Mutating an antibody Fv against a fungal glutathione S-transferase domain

The starting design is an antibody Fv that sits across helices and an adjoining loop of its target, the C-terminal domain of a probable glutathione S-transferase from Coccidioides immitis. Every structure and outcome described here is computed, not measured.

Target sequence: NPVARAHVRTICNIIACDVQPVTNLKIQKKVKALDGDPTVWSRDLATQGFGAVEKLLELSAGRFCVGDEITLADVCLVPAVWAAERVGMDLARFPITKRVFEEMLKEEAVQKAHWQKQEDTPE

Starting design: VH: QVQLVQSGAEVKKPGASVKVSCKASGYTFTNYVMHWVRQAPGQGLEWMGYIIVGIGYTSYHQNFKDRVTMTRDTSISTAYMELSRLRSDDTAVYYCARPSKRTTSSNAFDIWGQGTTVTVSS VL: DIVMSQSPSSLSASVGDRVTITCKSSQSITYLGSGSNQLAWYQQKPGKSPKLLIYWASTRQSGVPDRFSGSGSGTDFTLTISSLQPEDFATYYCQQTFRGFTFGQGTKLEIK

The predicted pose of the binder on its target:
Amino acid sequence: NPVARAHVRTICNIIACDVQPVTNLKIQKKVKALDGDPTVWSRDLATQGFGAVEKLLELSAGRFCVGDEITLADVCLVPAVWAAERVGMDLARFPITKRVFEEMLKEEAVQKAHWQKQEDTPE
Amino acid sequence: QVQLVQSGAEVKKPGASVKVSCKASGYTFTNYVMHWVRQAPGQGLEWMGYIIVGIGYTSYHQNFKDRVTMTRDTSISTAYMELSRLRSDDTAVYYCARPSKRTTSSNAFDIWGQGTTVTVSS
Amino acid sequence: DIVMSQSPSSLSASVGDRVTITCKSSQSITYLGSGSNQLAWYQQKPGKSPKLLIYWASTRQSGVPDRFSGSGSGTDFTLTISSLQPEDFATYYCQQTFRGFTFGQGTKLEIK
């Protein structure tokens, strides 16, 4: 379905092109070097990006980001939500995003990847 | 057969806590979420939250967020709901409930525990 | 919260009657990406746990008699019992599963 594919691409593009490049570690270091607060910077920009994602999900979402099947949009969404929460983004502001994120957490493949990454995190 | 068996009735004083258990049998416990719902005497059903059993992730209704804790012990296929700082209006029957896992089914609750009566009185 | 409002609060009917219970949500509970209506109906008899009747607004749960049917979309939903039987005396609840899992206040059905 071309409309569904377009929604998948748009959601992925917001995450990959509008959120991740302006909130990554390299940019956070530059914000700090300019006497800014890199956490506030990252939180504000993630919040703006997920505001756009939420509006798209109003149109496209079923059980998942686009309809009832897992797509690349869902695969992109999960780690982006984790990263946004680490900088204090309030996921409750984006209820459809929160629902889809939690739906993805119910999948065995996501659970295995999620716990494996936590087990491998250095102390 | 698939069933959810809950712990017995509790009588508590205001300010105390209660922990209700829900033992699952007849299915793979870790493949499903577990919801908790309560019903005050003569009143309707009130959703409290759920736990994703496989990983322990919880999502609580705002009204209970500061007082409820949902946990599980996968080794004995048992989910738990603990409600703290009890008030008299927490008097209710507490149910655990399981939704279908199938992707084409709704998240409606197809299996329910028998209910646990919690009475909070001075 | 999405508020679910049922009507009527109670009713009495005779065996064989056609009964209709309505449920209205404060906002649409249809997933636009799939068209599925995130609405379920439950039956609860005194002293018993609720029993799922209908999900996705119109899909009958396995084992539920075909006299129970559901319809509606968006914000307006209906449960119909086409020929009331003595065992249908119960309280009926709708539930949204669109965002959260809130229930309507219930409709008590009494059999004359």

Binder residues are labelled HC (heavy chain) or LC (light chain), and numbering runs sequentially along each chain. HC V33, I52, I55 and Y57 cover a target patch formed by F101, E102, L105, K106, Q111 and W115, while HC Y50, Y57 and S59 hydrogen bond to target E102. LC Y31, L32 and G33 lie along the target stretch from L59 to R63. LC Y31 and the backbone of LC F98 hydrogen bond to target R99, and LC R99 rests on target P95. Each variant is made from, and compared with, the best design so far, called the reference.

The first variant, HC P99E/S105G with LC L32I, ranks better. HC P99 has no lasting contact, whereas the glutamate forms a salt bridge with target K106, despite lying near the negative target E103. HC G105 grazes target R63, and LC I32 trades leucine's packing on target L59 for faint contact. The salt bridge is a plausible source of the gain, but no mutation is tested alone. All three enter the reference.

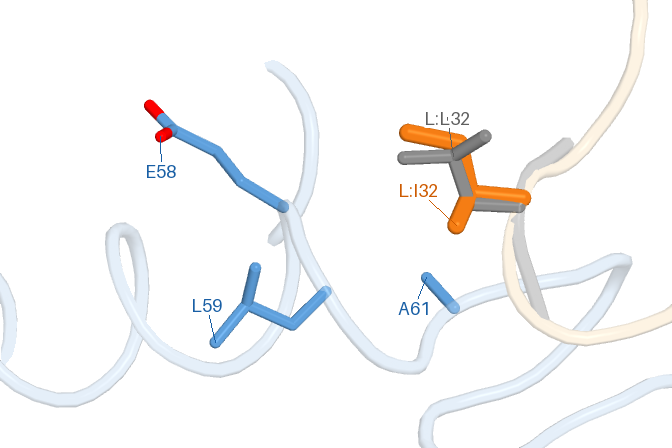
LC L32I with target E58, L59 and A61, showing the old side chain in gray, the new one in orange and target residues in blue. Throughout, dashed lines are the polar contacts of just the one model drawn; only those that persist from model to model count as bonds in the text.

HC T103D ranks about the same and is not kept. Threonine and aspartate both only brush target R63, so the added negative charge apparently finds no firm partner.

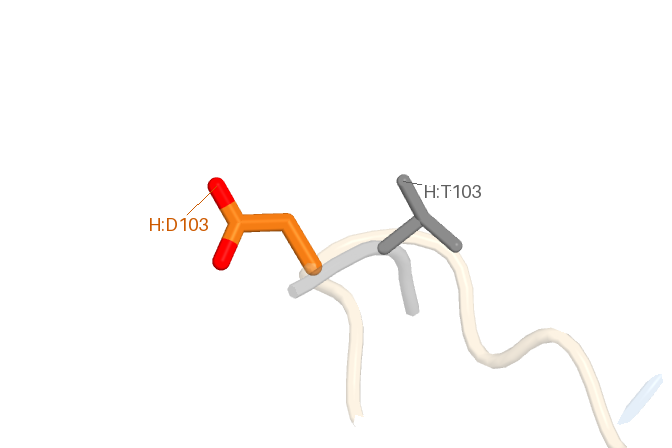
HC T103D, with no target residue near enough to draw.

HC I55T/G105Y with LC G33W ranks far worse. In the reference, HC I55 rests against target Q111, HC G105 lies near target R63, and LC G33 makes a backbone hydrogen bond with target A61. The variant cannot be placed reliably on the target, so its contacts offer no explanation. Crowding from large rings in place of glycines is only a possibility.

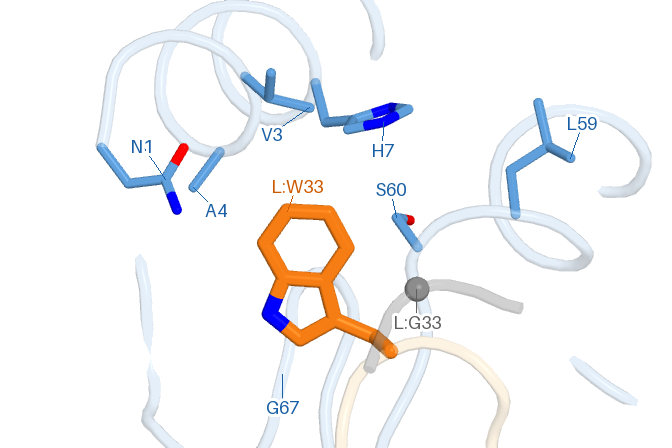
LC G33W with nearby target residues, including L59, S60 and G67.

LC S36K is predicted to bind more tightly. The serine's hydrogen bond to target D68 becomes a salt bridge, suggesting that a long, positive side chain suits this acidic loop residue. This variant becomes the reference.

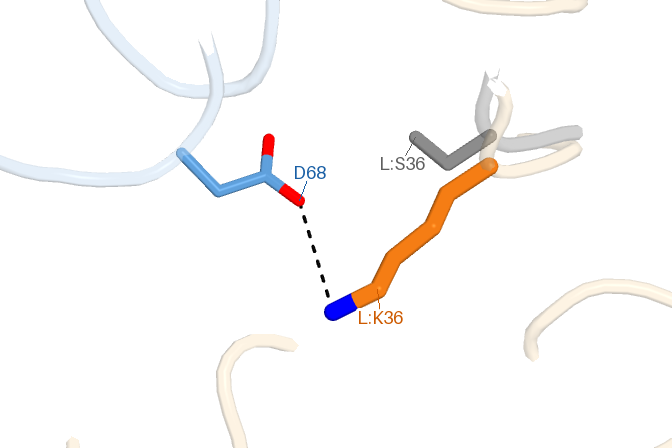
LC S36K with target D68.

With HC G105W, predicted binding is weaker. The tryptophan lies against target R63 and D68, where glycine offers almost no contact. However, LC Y31 loses its packing against target R63, and LC S34 loses its hydrogen bond and packing with target D68. The ring seems to compete for surface that the light chain already uses.

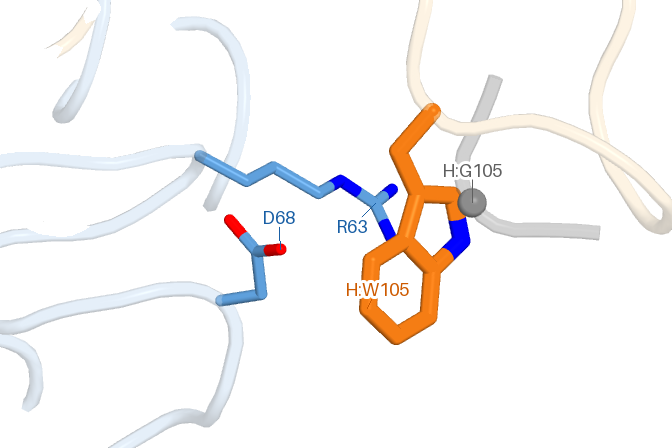
HC G105W with target R63 and D68.

LC R99W leaves the ranking essentially unchanged. Tryptophan rests on target P95 as arginine does, reaching no new partner despite its size. The LC G33 backbone bond and the LC K36 salt bridge also drop out of the model. The reference stays as it is.

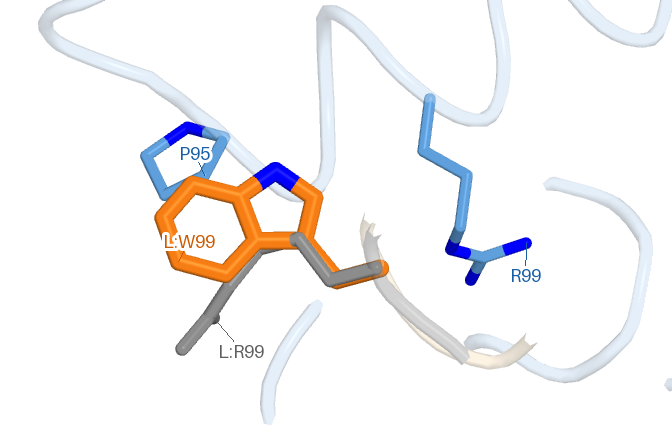
LC R99W with target P95 and R99.

HC I52F/N107D with LC G33Q is predicted to bind far more weakly. HC F52 still covers target L105 and K106, but HC D107 replaces a hydrogen bond to target E103 with a close approach of negative charges. The Fv shifts, and LC Q33 bonds to target D68 and E69 instead of A61. Repulsion is a reasonable suspect, although this variant cannot separate the three mutations.

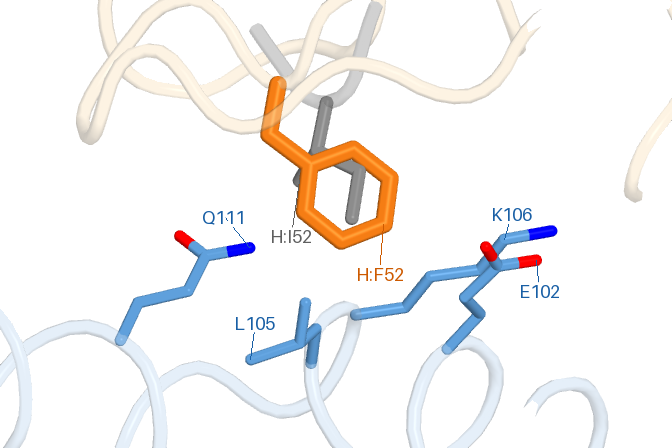
HC I52F with target E102, L105, K106 and Q111.

HC Y57F ranks level with the reference and is not adopted. Removing the hydroxyl costs a hydrogen bond to target E102, but the ring stays against target F101, E102 and L105 and also reaches W115. Ring packing may matter more than the hydroxyl, though gains elsewhere, including a salt bridge from HC R72 to target D120, could mask a loss.

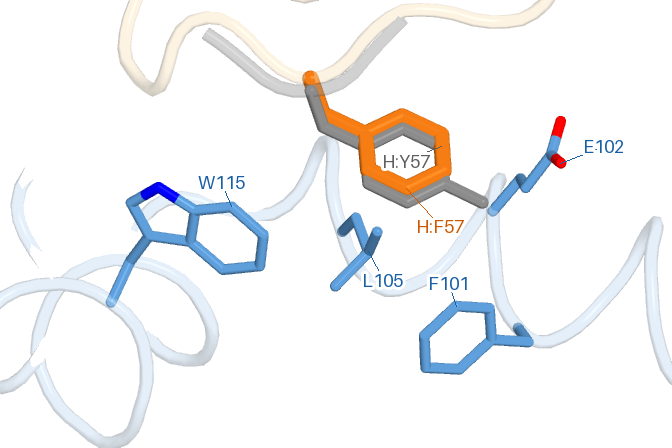
HC Y57F with target F101, E102, L105 and W115.

LC Y31L probably ranks worse. Tyrosine spans target G62, R63 and R99 and hydrogen bonds to the last of these. Leucine retains only the contact with target G62, and the LC K36 salt bridge is lost too. A flat aromatic ring likely fits against the arginines better than a shorter, branched side chain.

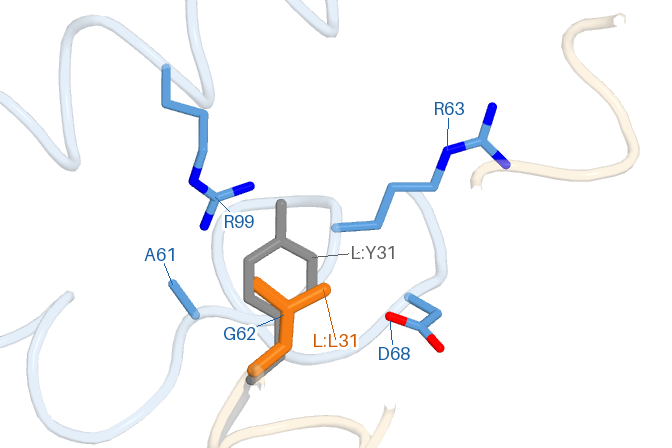
LC Y31L with target A61, G62, R63, D68 and R99.

HC I52W/R102W with LC R99M ranks far worse. HC W52 and LC M99 preserve the packing of the residues they replace, but HC W102 does not. The original arginine forms salt bridges with target E103 and E107, lies along target K106 and bonds through its backbone to target R63. Tryptophan merely leans on that R63. Losing this polar network is the likeliest cause, although the mutation is not isolated.

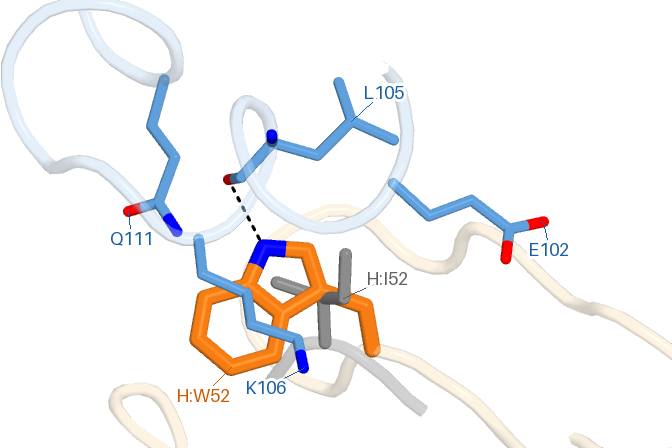
HC I52W with target E102, L105, K106 and Q111.

HC I52N is predicted to bind more weakly. Asparagine makes hydrogen bonds to target Q111 and the backbone of target L105, but gives up isoleucine's packing against target L105 and K106. Polar groups must shed water to make such bonds, so the exchange probably fails to repay the lost hydrophobic contact.

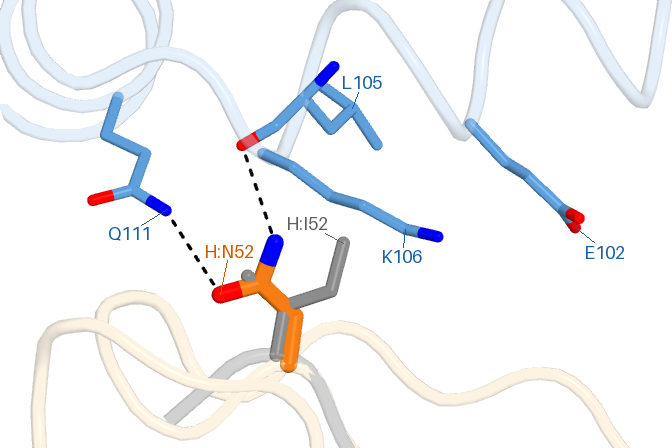
HC I52N with target E102, L105, K106 and Q111.

LC G33Q alone makes no appreciable difference to the ranking. The backbone bond to target A61 gives way to hydrogen bonds with the backbone of target S60 and G67, which may offset that loss and the loss of the LC K36 salt bridge. Glycine is therefore not essential here, although the reference keeps it.

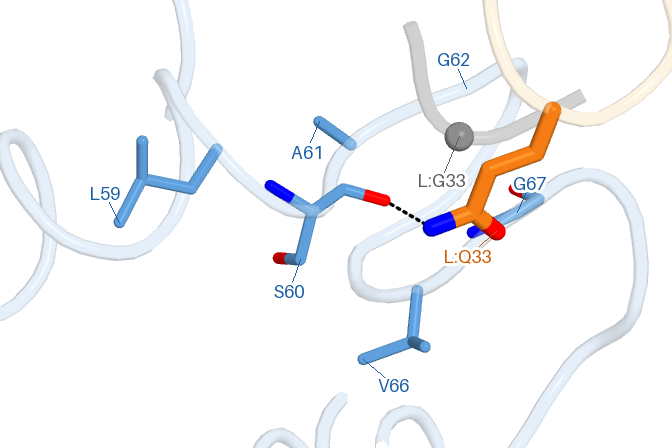
LC G33Q with nearby target residues, including S60, A61 and G67.

HC N107D alone ranks far worse. Asparagine can donate a hydrogen bond to target E103, whereas the similarly sized aspartate confronts it with a like charge. The light chain's bonds from G33 and K36 are also lost. This mutation could by itself account for the poor result of the earlier triple variant containing it, most plausibly through repulsion.

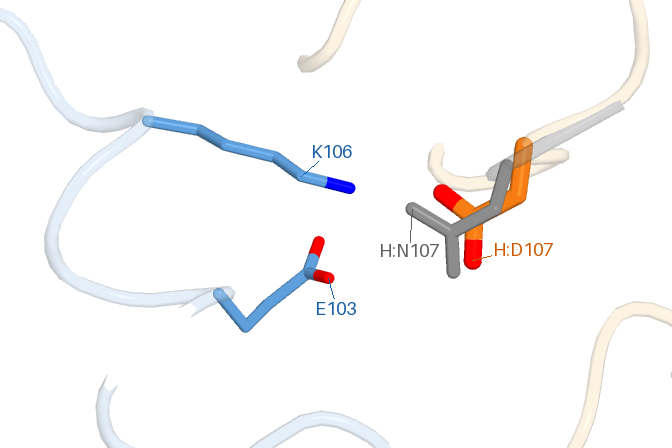
HC N107D with target E103 and K106.

For HC E99W/R102G/N107R, predicted binding is far weaker. The mutations replace side chains that form salt bridges or hydrogen bonds with target E103, K106 and E107. No dependable bound arrangement emerges, so the new contacts are unknown and the loss cannot be assigned to any one position.

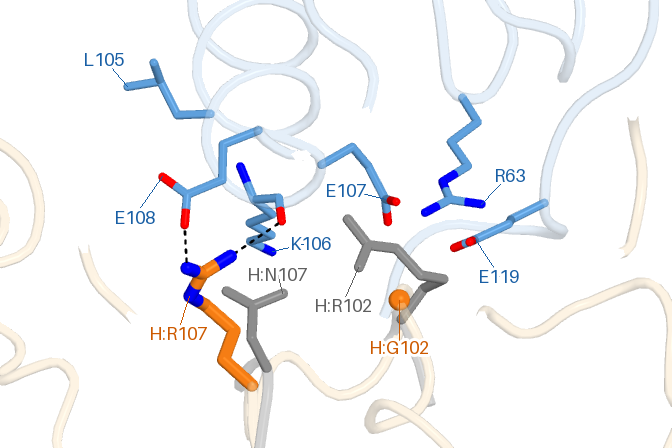
HC R102G/N107R, with the old binder laid onto the new pose, near target residues including R63, K106 and E107.

LC R99F is predicted to bind more tightly. Where arginine rests only on target P95, phenylalanine covers target P95, I96 and R99, and LC I32 gains packing against target L59. Tryptophan also removes the positive charge but brings no gain, so the benefit probably comes from the fit of the smaller ring. The mutation joins the reference.

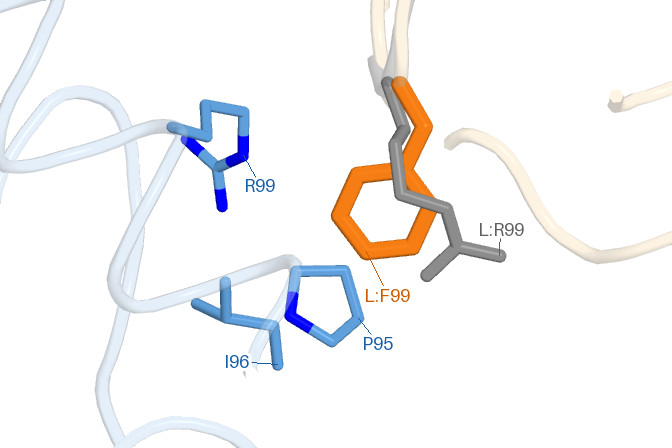
LC R99F with target P95, I96 and R99.

LC Y31F/F98Y/F99N ranks about the same as this reference and is not carried forward. LC F31 keeps the ring packing without the hydrogen bond to target R99, and LC Y98 keeps its backbone bond to that residue. LC N99 only skims the patch that phenylalanine covers, and the LC G33 and K36 bonds disappear. New contacts from HC Y50 to target E102 and HC S59 to target K98 may compensate, but the contacts do not fully explain the even result.

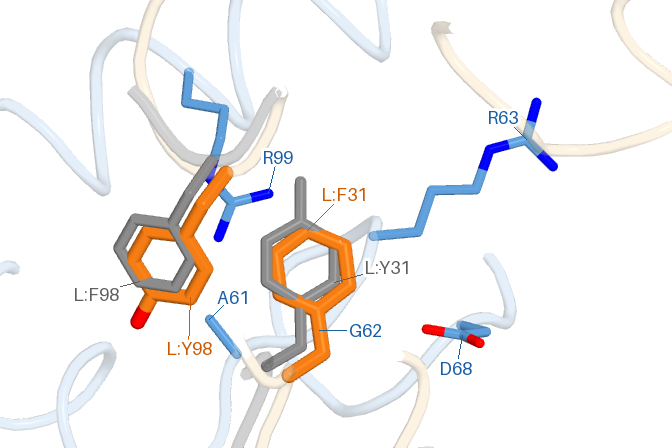
LC Y31F/F98Y with target A61, G62, R63, D68 and R99.

The best design overall carries HC P99E/S105G and LC L32I/S36K/R99F. It ranks far better than the starting design, and its interface is predicted with confidence.

Final design: VH: QVQLVQSGAEVKKPGASVKVSCKASGYTFTNYVMHWVRQAPGQGLEWMGYIIVGIGYTSYHQNFKDRVTMTRDTSISTAYMELSRLRSDDTAVYYCARESKRTTGSNAFDIWGQGTTVTVSS VL: DIVMSQSPSSLSASVGDRVTITCKSSQSITYIGSGKNQLAWYQQKPGKSPKLLIYWASTRQSGVPDRFSGSGSGTDFTLTISSLQPEDFATYYCQQTFFGFTFGQGTKLEIK

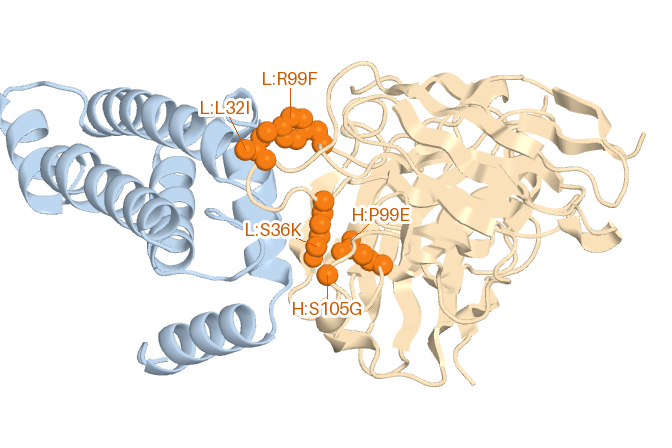
The whole final complex, with the target in pale blue, the binder in pale orange and side chains that differ from the start as orange spheres.

The predictions favor a binder that complements the charged target cluster of E103, K106 and E107. That means a neutral hydrogen bond donor, asparagine, at HC 107 and, on the evidence of combined mutations, arginine at HC 102 and glutamate at HC 99. Beside this cluster, they favor hydrophobic isoleucine at HC 52 against target L105 and K106, and an aromatic ring at HC 57, with or without its hydroxyl.

On the light chain, they favor phenylalanine at LC 99 over target P95 and I96, probably an aromatic ring at LC 31 against target R63 and R99, and lysine at LC 36 near target D68, although some variants lose that salt bridge without ranking worse. They disfavor a negative charge at HC 107, a small polar residue at HC 52 and a bulky ring at HC 105. Replacing HC R102 also looks risky, since both combinations that do so are predicted to bind far more weakly.